Client: A lysine stands out from a helix near the start of my target, the chloroplastic 20 kDa chaperonin from Dikarya, or possibly one domain of it. I want a nanobody against this protein.

The target sequence is: MSTAIKSAKAIQPLLNRILIQRSKAETKTASGLFLPSSQAEKKLNEGTVLAVGPGGLDDSGKVHKIGLTVGQRVLLPAFGGTPINVGEEEFTLFKESEILAVINE

The starting nanobody is: QVQLQESGGGLVQAGGSLRLSCAVSGSSFDIILTDWYRQAPGKQRELVASLNFQGEINYADSVKGRFTITRDNAKNTVYLQMNSLKPEDTAVYYCHALIIPLGGSGRPQHYWGQGTQVTVSS

The predicted pose of the binder on its target:
């Protein structure tokens, strides 16, 4: 079935993968109105963790739990990750090693 | 429109218990993460407990073993059971959620309740 994924909850990352929503800057007119098109949005090097996998396996086959938690802000590389559409929004799967840093508030 | 409503705060003696509730209302949505924060007078707001949709729970060290976060998915309500309360637990408690509204842009958004006062007397 080619039906798009409707909910982020349907995506359970495997191993050391992490579901991220990359942040986007909104563009406003001088009057403060938002531009209606998602094509006006600029992708940022930041994102929000939406789901985490159980972790990768170490040499003995034990799970090495992911060090990130849902809700954290993270610094991302400018490119990379595997895109996934959920409804009209694009999310991205990253391996833990591809995420550059946690951004603390 | 998604809204969060806290309830269950009040006055309690040290050693007592309270249960806070946070009901999430509105049209279709996916709740990704629910948290309880607290803010005492003159202090910064701090995370108390979190529960994500994958079932992962985290507690602040100061409340581990005394507080329990749970949820009722049928009611879209999250609870914070607070046992063995201490005067230092006195604060305004805020419900926070990371929610994806369905049928809109699909972007995760942060929502906060108005807060409920918990006062623990010695």
């Amino acid at each position: 079935m080619s039906t798009a994924i409707k909910s982020a909850k349907a995506i359970q990352p495997l191993l050391n993968r992490i579901l991220i929503q990359r942040s986007k800057a909104e563009t406003k007119t001088a009057s403060g109105l938002f531009l209606p098109s998602s094509q006006a949005e600029k992708k940022l090097n930041e994102g929000t963790v939406l789901a985490v996998g159980p972790g990768g396996l170490d040499d003995s086959g034990k799970v090495h739990k992911i060090g990130l938690t849902v809700g954290q802000r993270v610094l991302l590389p400018a490119f990379g990750g595997t895109p996934i559409n959920v409804g009209e929004e694009e999310f991205t799967l990253f391996k833990e090693s591809e995420i550059l840093a946690v951004i603390n508030e | 429109q998604v809204q969060l409503q806290e309830s269950g705060g009040g006055l309690v003696q040290a050693g007592g218990s309270l249960r806070l509730s946070c009901a999430v209302s509105g049209s279709s949505f996916d709740i990704i993460l629910t948290d309880w924060y607290r803010q005492a007078p003159g202090k910064q707001r701090e995370l108390v407990a979190s529960l994500n949709f994958q079932g992962e729970i985290n507690y602040a060290d100061s409340v581990k073993g005394r507080f329990t976060i749970t949820r009722d998915n049928a009611k879209n309500t999250v609870y914070l059971q607070m046992n063995s309360l201490k005067p230092e637990d006195t604060a305004v408690y805020y419900c926070h959620a990371l929610i994806i509204p369905l049928g809109g842009s699909g972007r995760p958004q942060h929502y906060w309740g108005q807060g409920t006062q918990v006062t623990v007397s010695s």

Consultant: None of these binders has been made or assayed, so every structure and outcome is a prediction. Numbering is sequential along each chain, with no antibody scheme. Your starting nanobody, our working design, has no reliable pose on the target.

Client: What does F53D do in the binder's CDR2?

Consultant: F53 has no dependable contacts yet. The swap is predicted to destabilize the complex, and the pose stays too uncertain to say why.

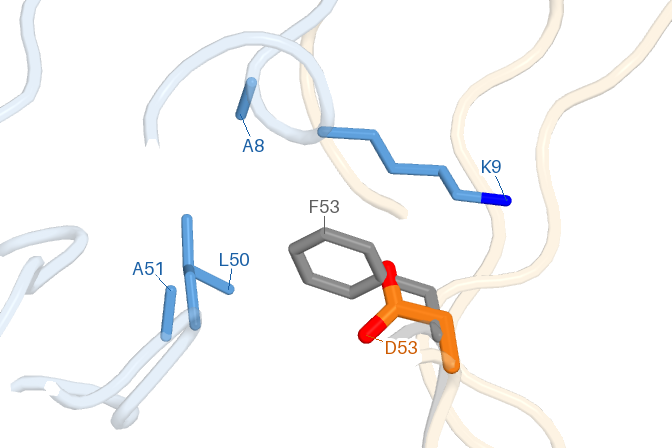
F53D near target A8, K9, L50 and A51, with the old side chain gray, the new one orange and target residues blue. Throughout, dashed lines are the polar contacts of just the one model drawn; the text goes by what most predictions agree on, which may be fewer bonds.

Client: And I31G, E56S and P108T together, one in each CDR?

Consultant: None has a known partner. This design is also predicted to destabilize the complex. It remains unplaced, and no single swap can be blamed.

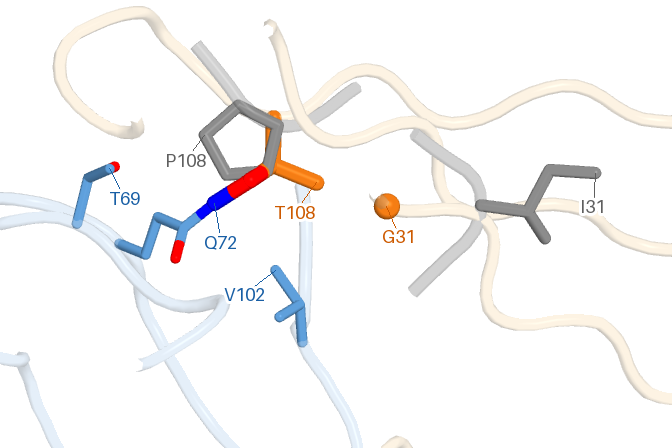
P108T and I31G near target T69, Q72 and V102, with the old binder laid onto the new pose.

Client: How about H110R in CDR3?

Consultant: H110's contacts are likewise uncertain. Arginine is predicted to stabilize the complex, and we carry it forward. A credible pose appears, with R110 hydrogen-bonding to the backbone of target G71. Its longer reach probably supplies an anchor.

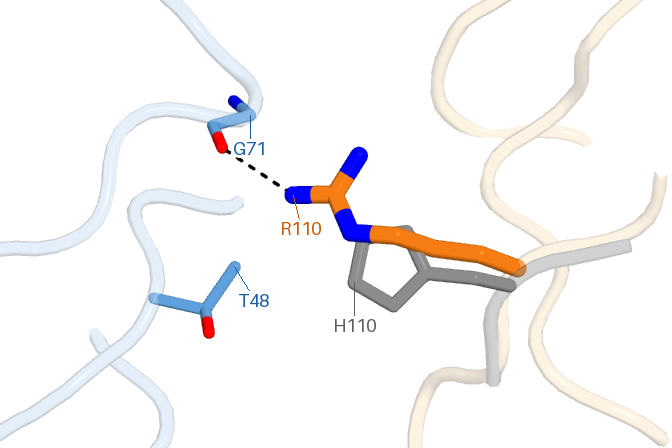
H110R beside target T48 and G71.

Client: What about N52Q in CDR2?

Consultant: N52 rests against target V70. The extra methylene is predicted to destabilize the complex. The pose becomes unreliable again, perhaps because this spot only has room for a short side chain.

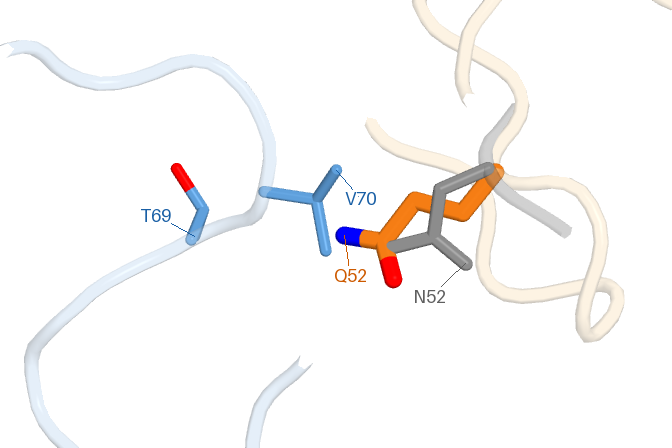
N52Q beside target T69 and V70.

Client: And P108V?

Consultant: P108 lies against target Q21, L50 and F91. Valine is predicted to stabilize the complex and joins the working design. It touches T48 and L50, and its backbone hydrogen-bonds to Q21, plausibly through the amide hydrogen that proline lacks. Binder R107 gains contact with target K24, though binder I31 loses a backbone hydrogen bond to K9, your lysine.

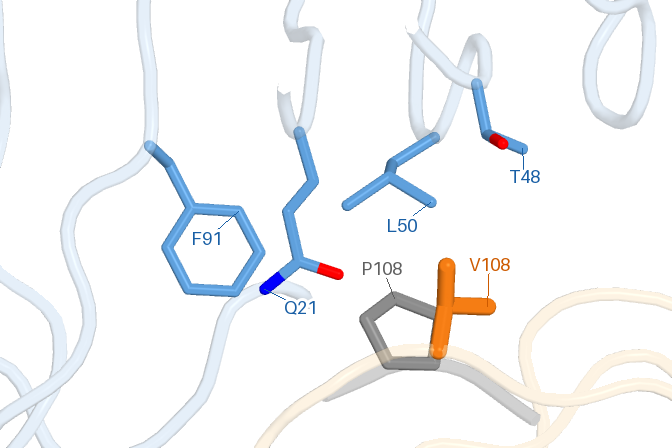
P108V among target Q21, T48, L50 and F91.

Client: What if we try N52D?

Consultant: Against N52, with its contact to target V70, predicted stability is about unchanged, so asparagine stays. Aspartate keeps that contact, suggesting length matters more here than charge.

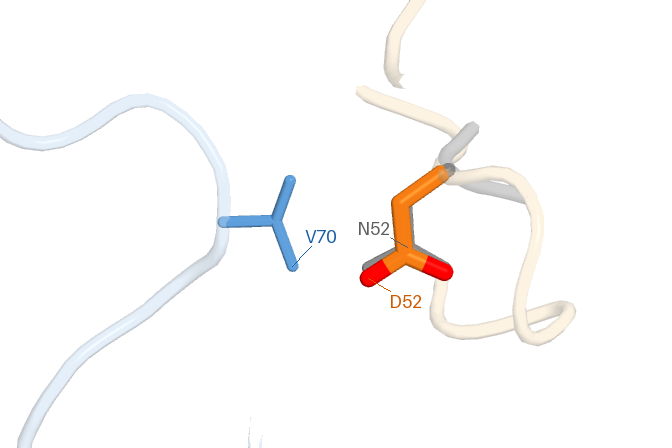
N52D beside target V70.

Client: What does L98F do in CDR3?

Consultant: L98 sits on target T48. Phenylalanine is predicted to destabilize the complex. The ring meets G71 instead, and binder R110 loses its hydrogen bond there, so the bulk may displace that anchor.

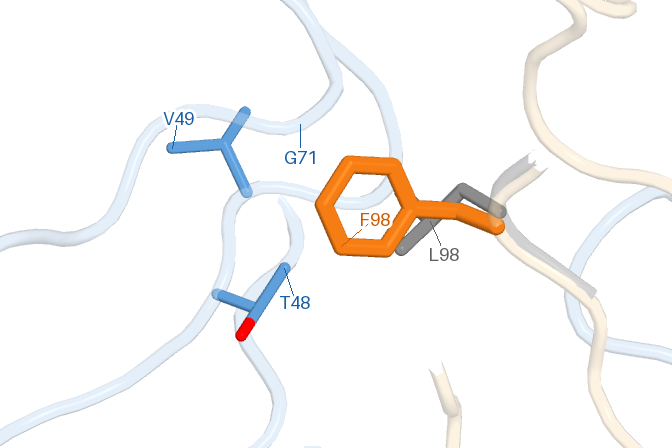
L98F near target T48, V49 and G71.

Client: Suppose we combine I32V, S105D and R107Y.

Consultant: I32 touches target K9 and L50, and S105 grazes E89. R107 contacts Q21, the like-charged K24 and the R22 backbone, and forms a salt bridge with E89. The trio is predicted to destabilize the complex greatly. D105 gains a salt bridge to K24, but V32 loses K9, and Y107 keeps only Q21 and K24. Those losses may outweigh the gain, though the swaps cannot be separated.

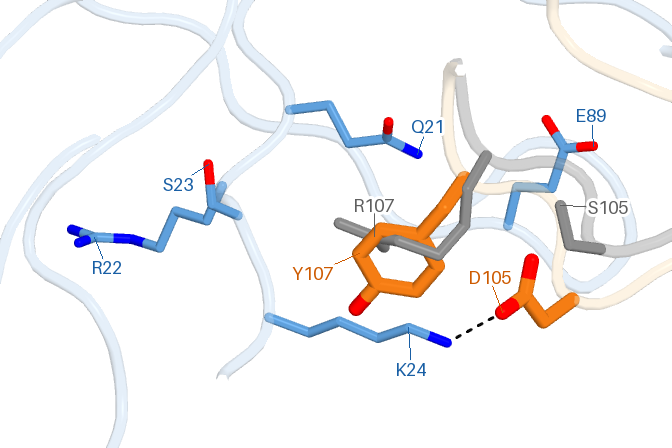
R107Y and S105D near target Q21, R22, K24 and E89.

Client: And L33P in CDR1?

Consultant: L33 leans on target V70. Proline is predicted to destabilize the complex severely, leaving no trustworthy pose. It may both remove a hydrophobic contact and distort the loop.

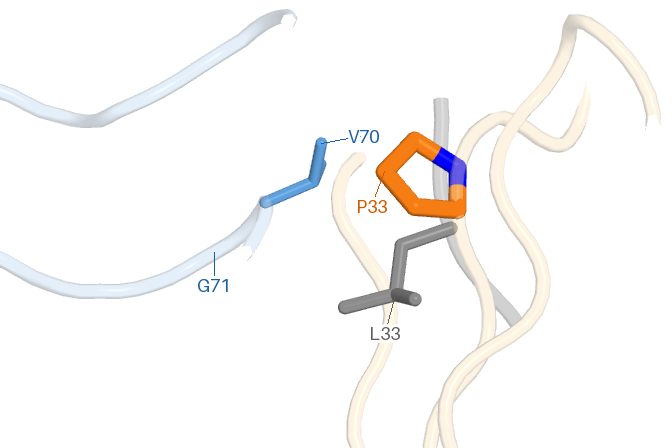
L33P beside target V70 and G71.

Client: How does I32W fare?

Consultant: I32 spans target K9 and L50. Tryptophan leaves predicted stability essentially level, and we keep isoleucine. The ring adds A8, and I31 regains its bond to K9. However, binder D30 loses target S7, and binder Q54 loses A51 and the V52 backbone. The gains and losses seem to cancel.

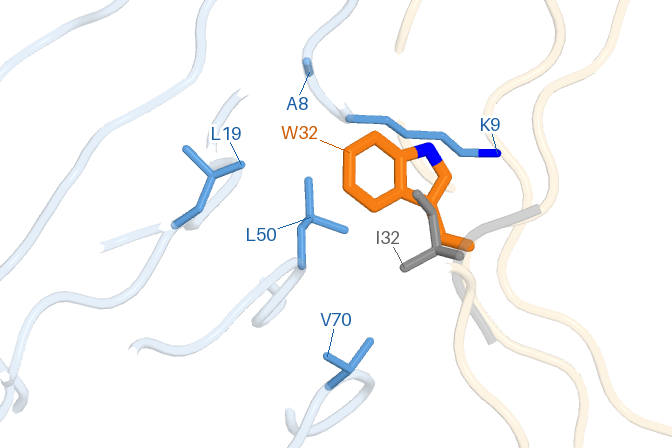
I32W among target A8, K9, L19, L50 and V70.

Client: What about F53Y?

Consultant: In the working design, F53 contacts target K9 and A51. One added hydroxyl is predicted to destabilize the complex sharply. Y53 keeps only K9, binder I32 leaves L50, and binder Q54 loses A51 and V52. The spot seems too snug or too nonpolar for that hydroxyl.

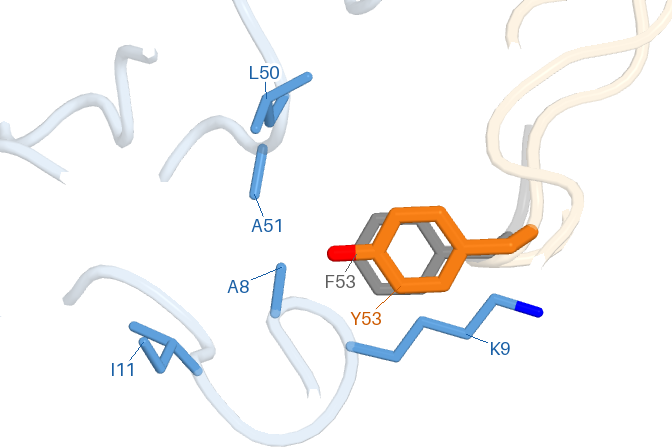
F53Y near target A8, K9, I11, L50 and A51.

Client: And L98Q?

Consultant: This replaces the leucine on target T48, and it is predicted to destabilize the complex substantially. Glutamine touches G71 and hydrogen-bonds to its backbone. Like phenylalanine, it abandons T48, which suggests leucine's fit there is worth more than a new polar bond.

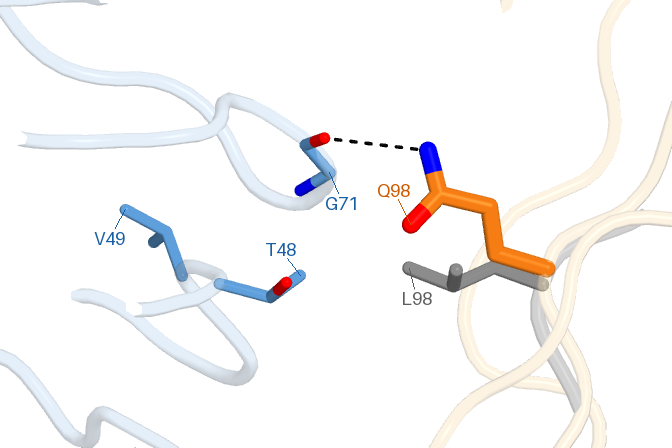
L98Q near target T48, V49 and G71.

Client: What happens with D30L in CDR1?

Consultant: D30 hydrogen-bonds to target S7 and lies against K9. The swap is predicted to destabilize the complex heavily, and the pose is no longer dependable. Leucine cannot accept that bond, and it removes a negative charge that probably suits the lysine.

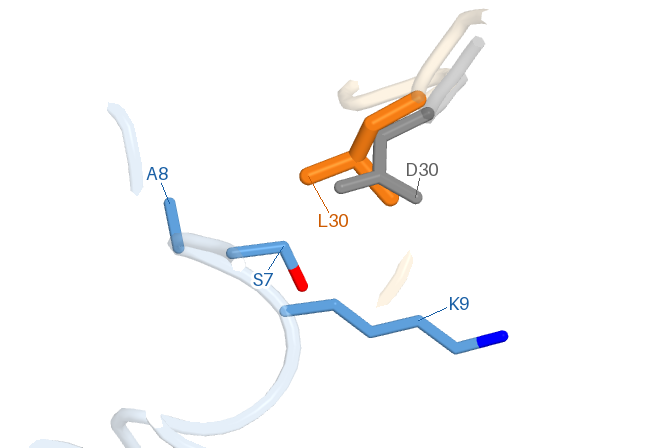
D30L beside target S7, A8 and K9.

Client: How about F53L, S105N and G106T together?

Consultant: F53 touches target K9 and A51, S105 brushes E89, and the G106 backbone bonds to Q21. The combination is predicted to destabilize the complex by a wide margin. N105 still only brushes E89, while T106 keeps Q21 and adds E89 and a bond to the V86 backbone. L53 loses A51, as tyrosine did, making it a suspect, though not a proven one.

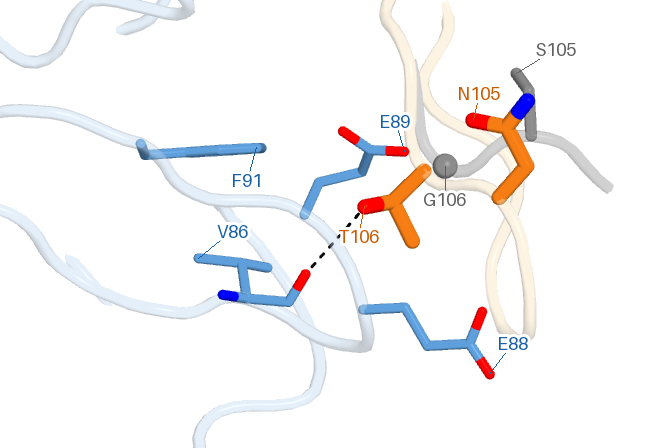
G106T and S105N near target V86, E88, E89 and F91.

Client: And I32Y?

Consultant: Again we replace the isoleucine on target K9 and L50. Tyrosine is predicted to stabilize the complex and enters the working design. It keeps both contacts and restores I31's bond to K9, although binder R107 slips off Q21. This ring probably fills the space without dislodging D30 and Q54 as tryptophan did.

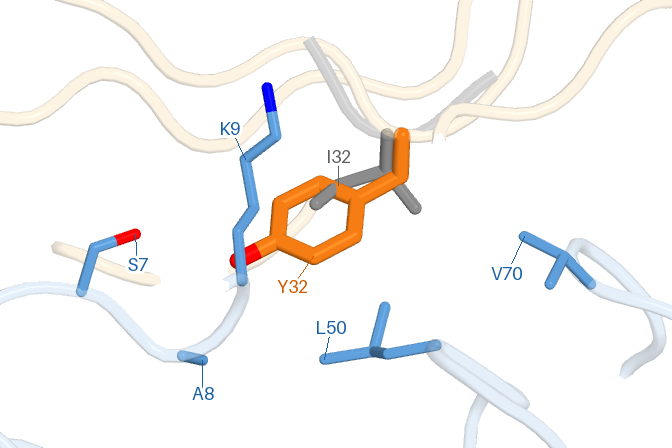
I32Y among target S7, A8, K9, L50 and V70.

Client: What does S28F do in CDR1?

Consultant: S28 makes no lasting contact with the target. Phenylalanine is predicted to destabilize the complex strongly. It finds no partner either, and binder Y32 even gains target A8, so the contacts do not explain the result.

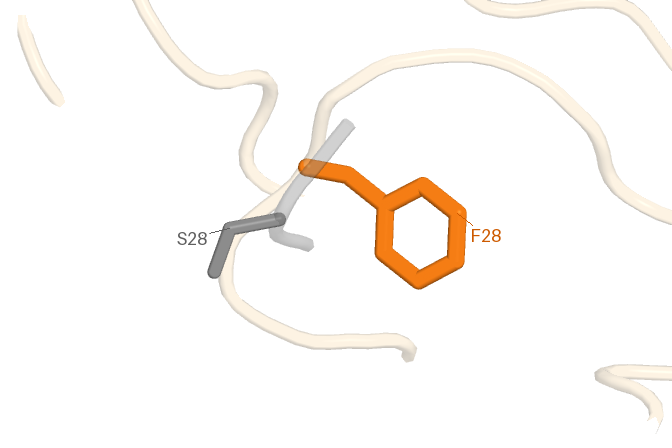
S28F, with no target residue close enough to be drawn.

Client: And T34M, N52T and G106R together?

Consultant: T34 has no steady partner, N52 touches target V70, and the G106 backbone bonds to Q21. Together they are predicted to stabilize the complex, and we keep all three. Each position's contacts are unchanged, while binder R107 returns to Q21. Threonine fits the apparent preference for short residues at 52, but no swap earns individual credit.

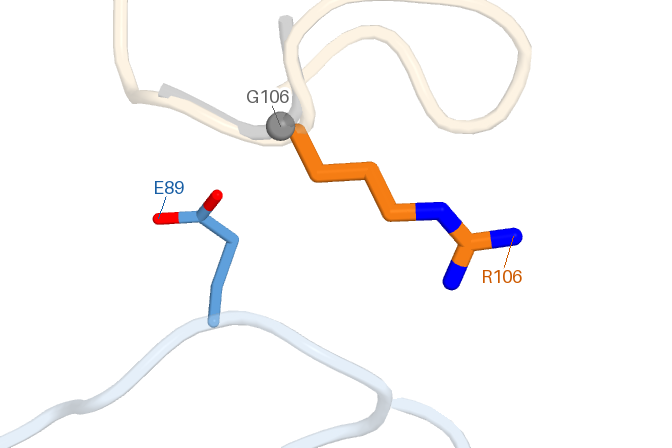
G106R near target E89.

Client: Which design comes out best overall?

Consultant: That one, carrying H110R, P108V, I32Y, T34M, N52T and G106R. It has a confidently modelled interface and is predicted to form a far more stable complex than the start.

Its sequence is: QVQLQESGGGLVQAGGSLRLSCAVSGSSFDIYLMDWYRQAPGKQRELVASLTFQGEINYADSVKGRFTITRDNAKNTVYLQMNSLKPEDTAVYYCHALIIPLGGSRRVQRYWGQGTQVTVSS

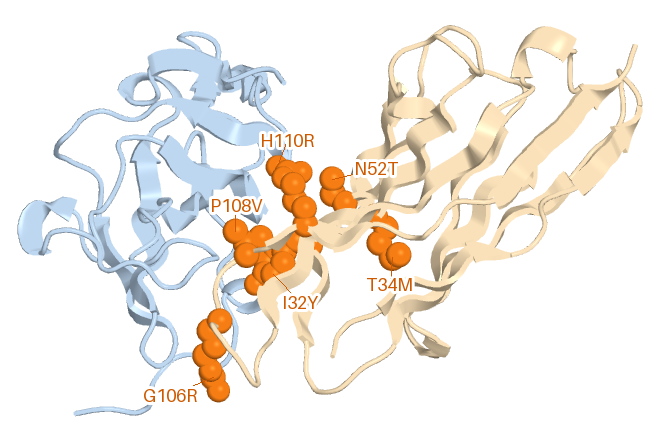
The whole final complex, with the target pale blue, the binder pale orange and side chains that differ from the start as orange spheres.

Client: So what does this target want from a binder?

Consultant: The predictions favor surrounding target K9 with binder D30, which also bonds to S7, the backbone of I31, and two rings: Y32 reaching L50 and F53 reaching A51. On target V70, they favor binder L33 and a short side chain at 52. Nearby, binder Q54 bonds to target Q12 and V52, and binder E56 pairs with K65, though neither is varied alone.

In CDR3, they favor aliphatic L98 and V108 on target T48 and L50, with I100 on F91. Target Q21 takes backbone hydrogen bonds from binder positions 106 and 108, and R110 reaches the target's G71 backbone.

They disfavor proline at binder positions 33 and 108, phenylalanine at 28, leucine at 30, glutamine at 52, and replacing F53 or L98. A new hydrogen bond or salt bridge is not enough to expect a gain when it comes at the cost of existing contacts.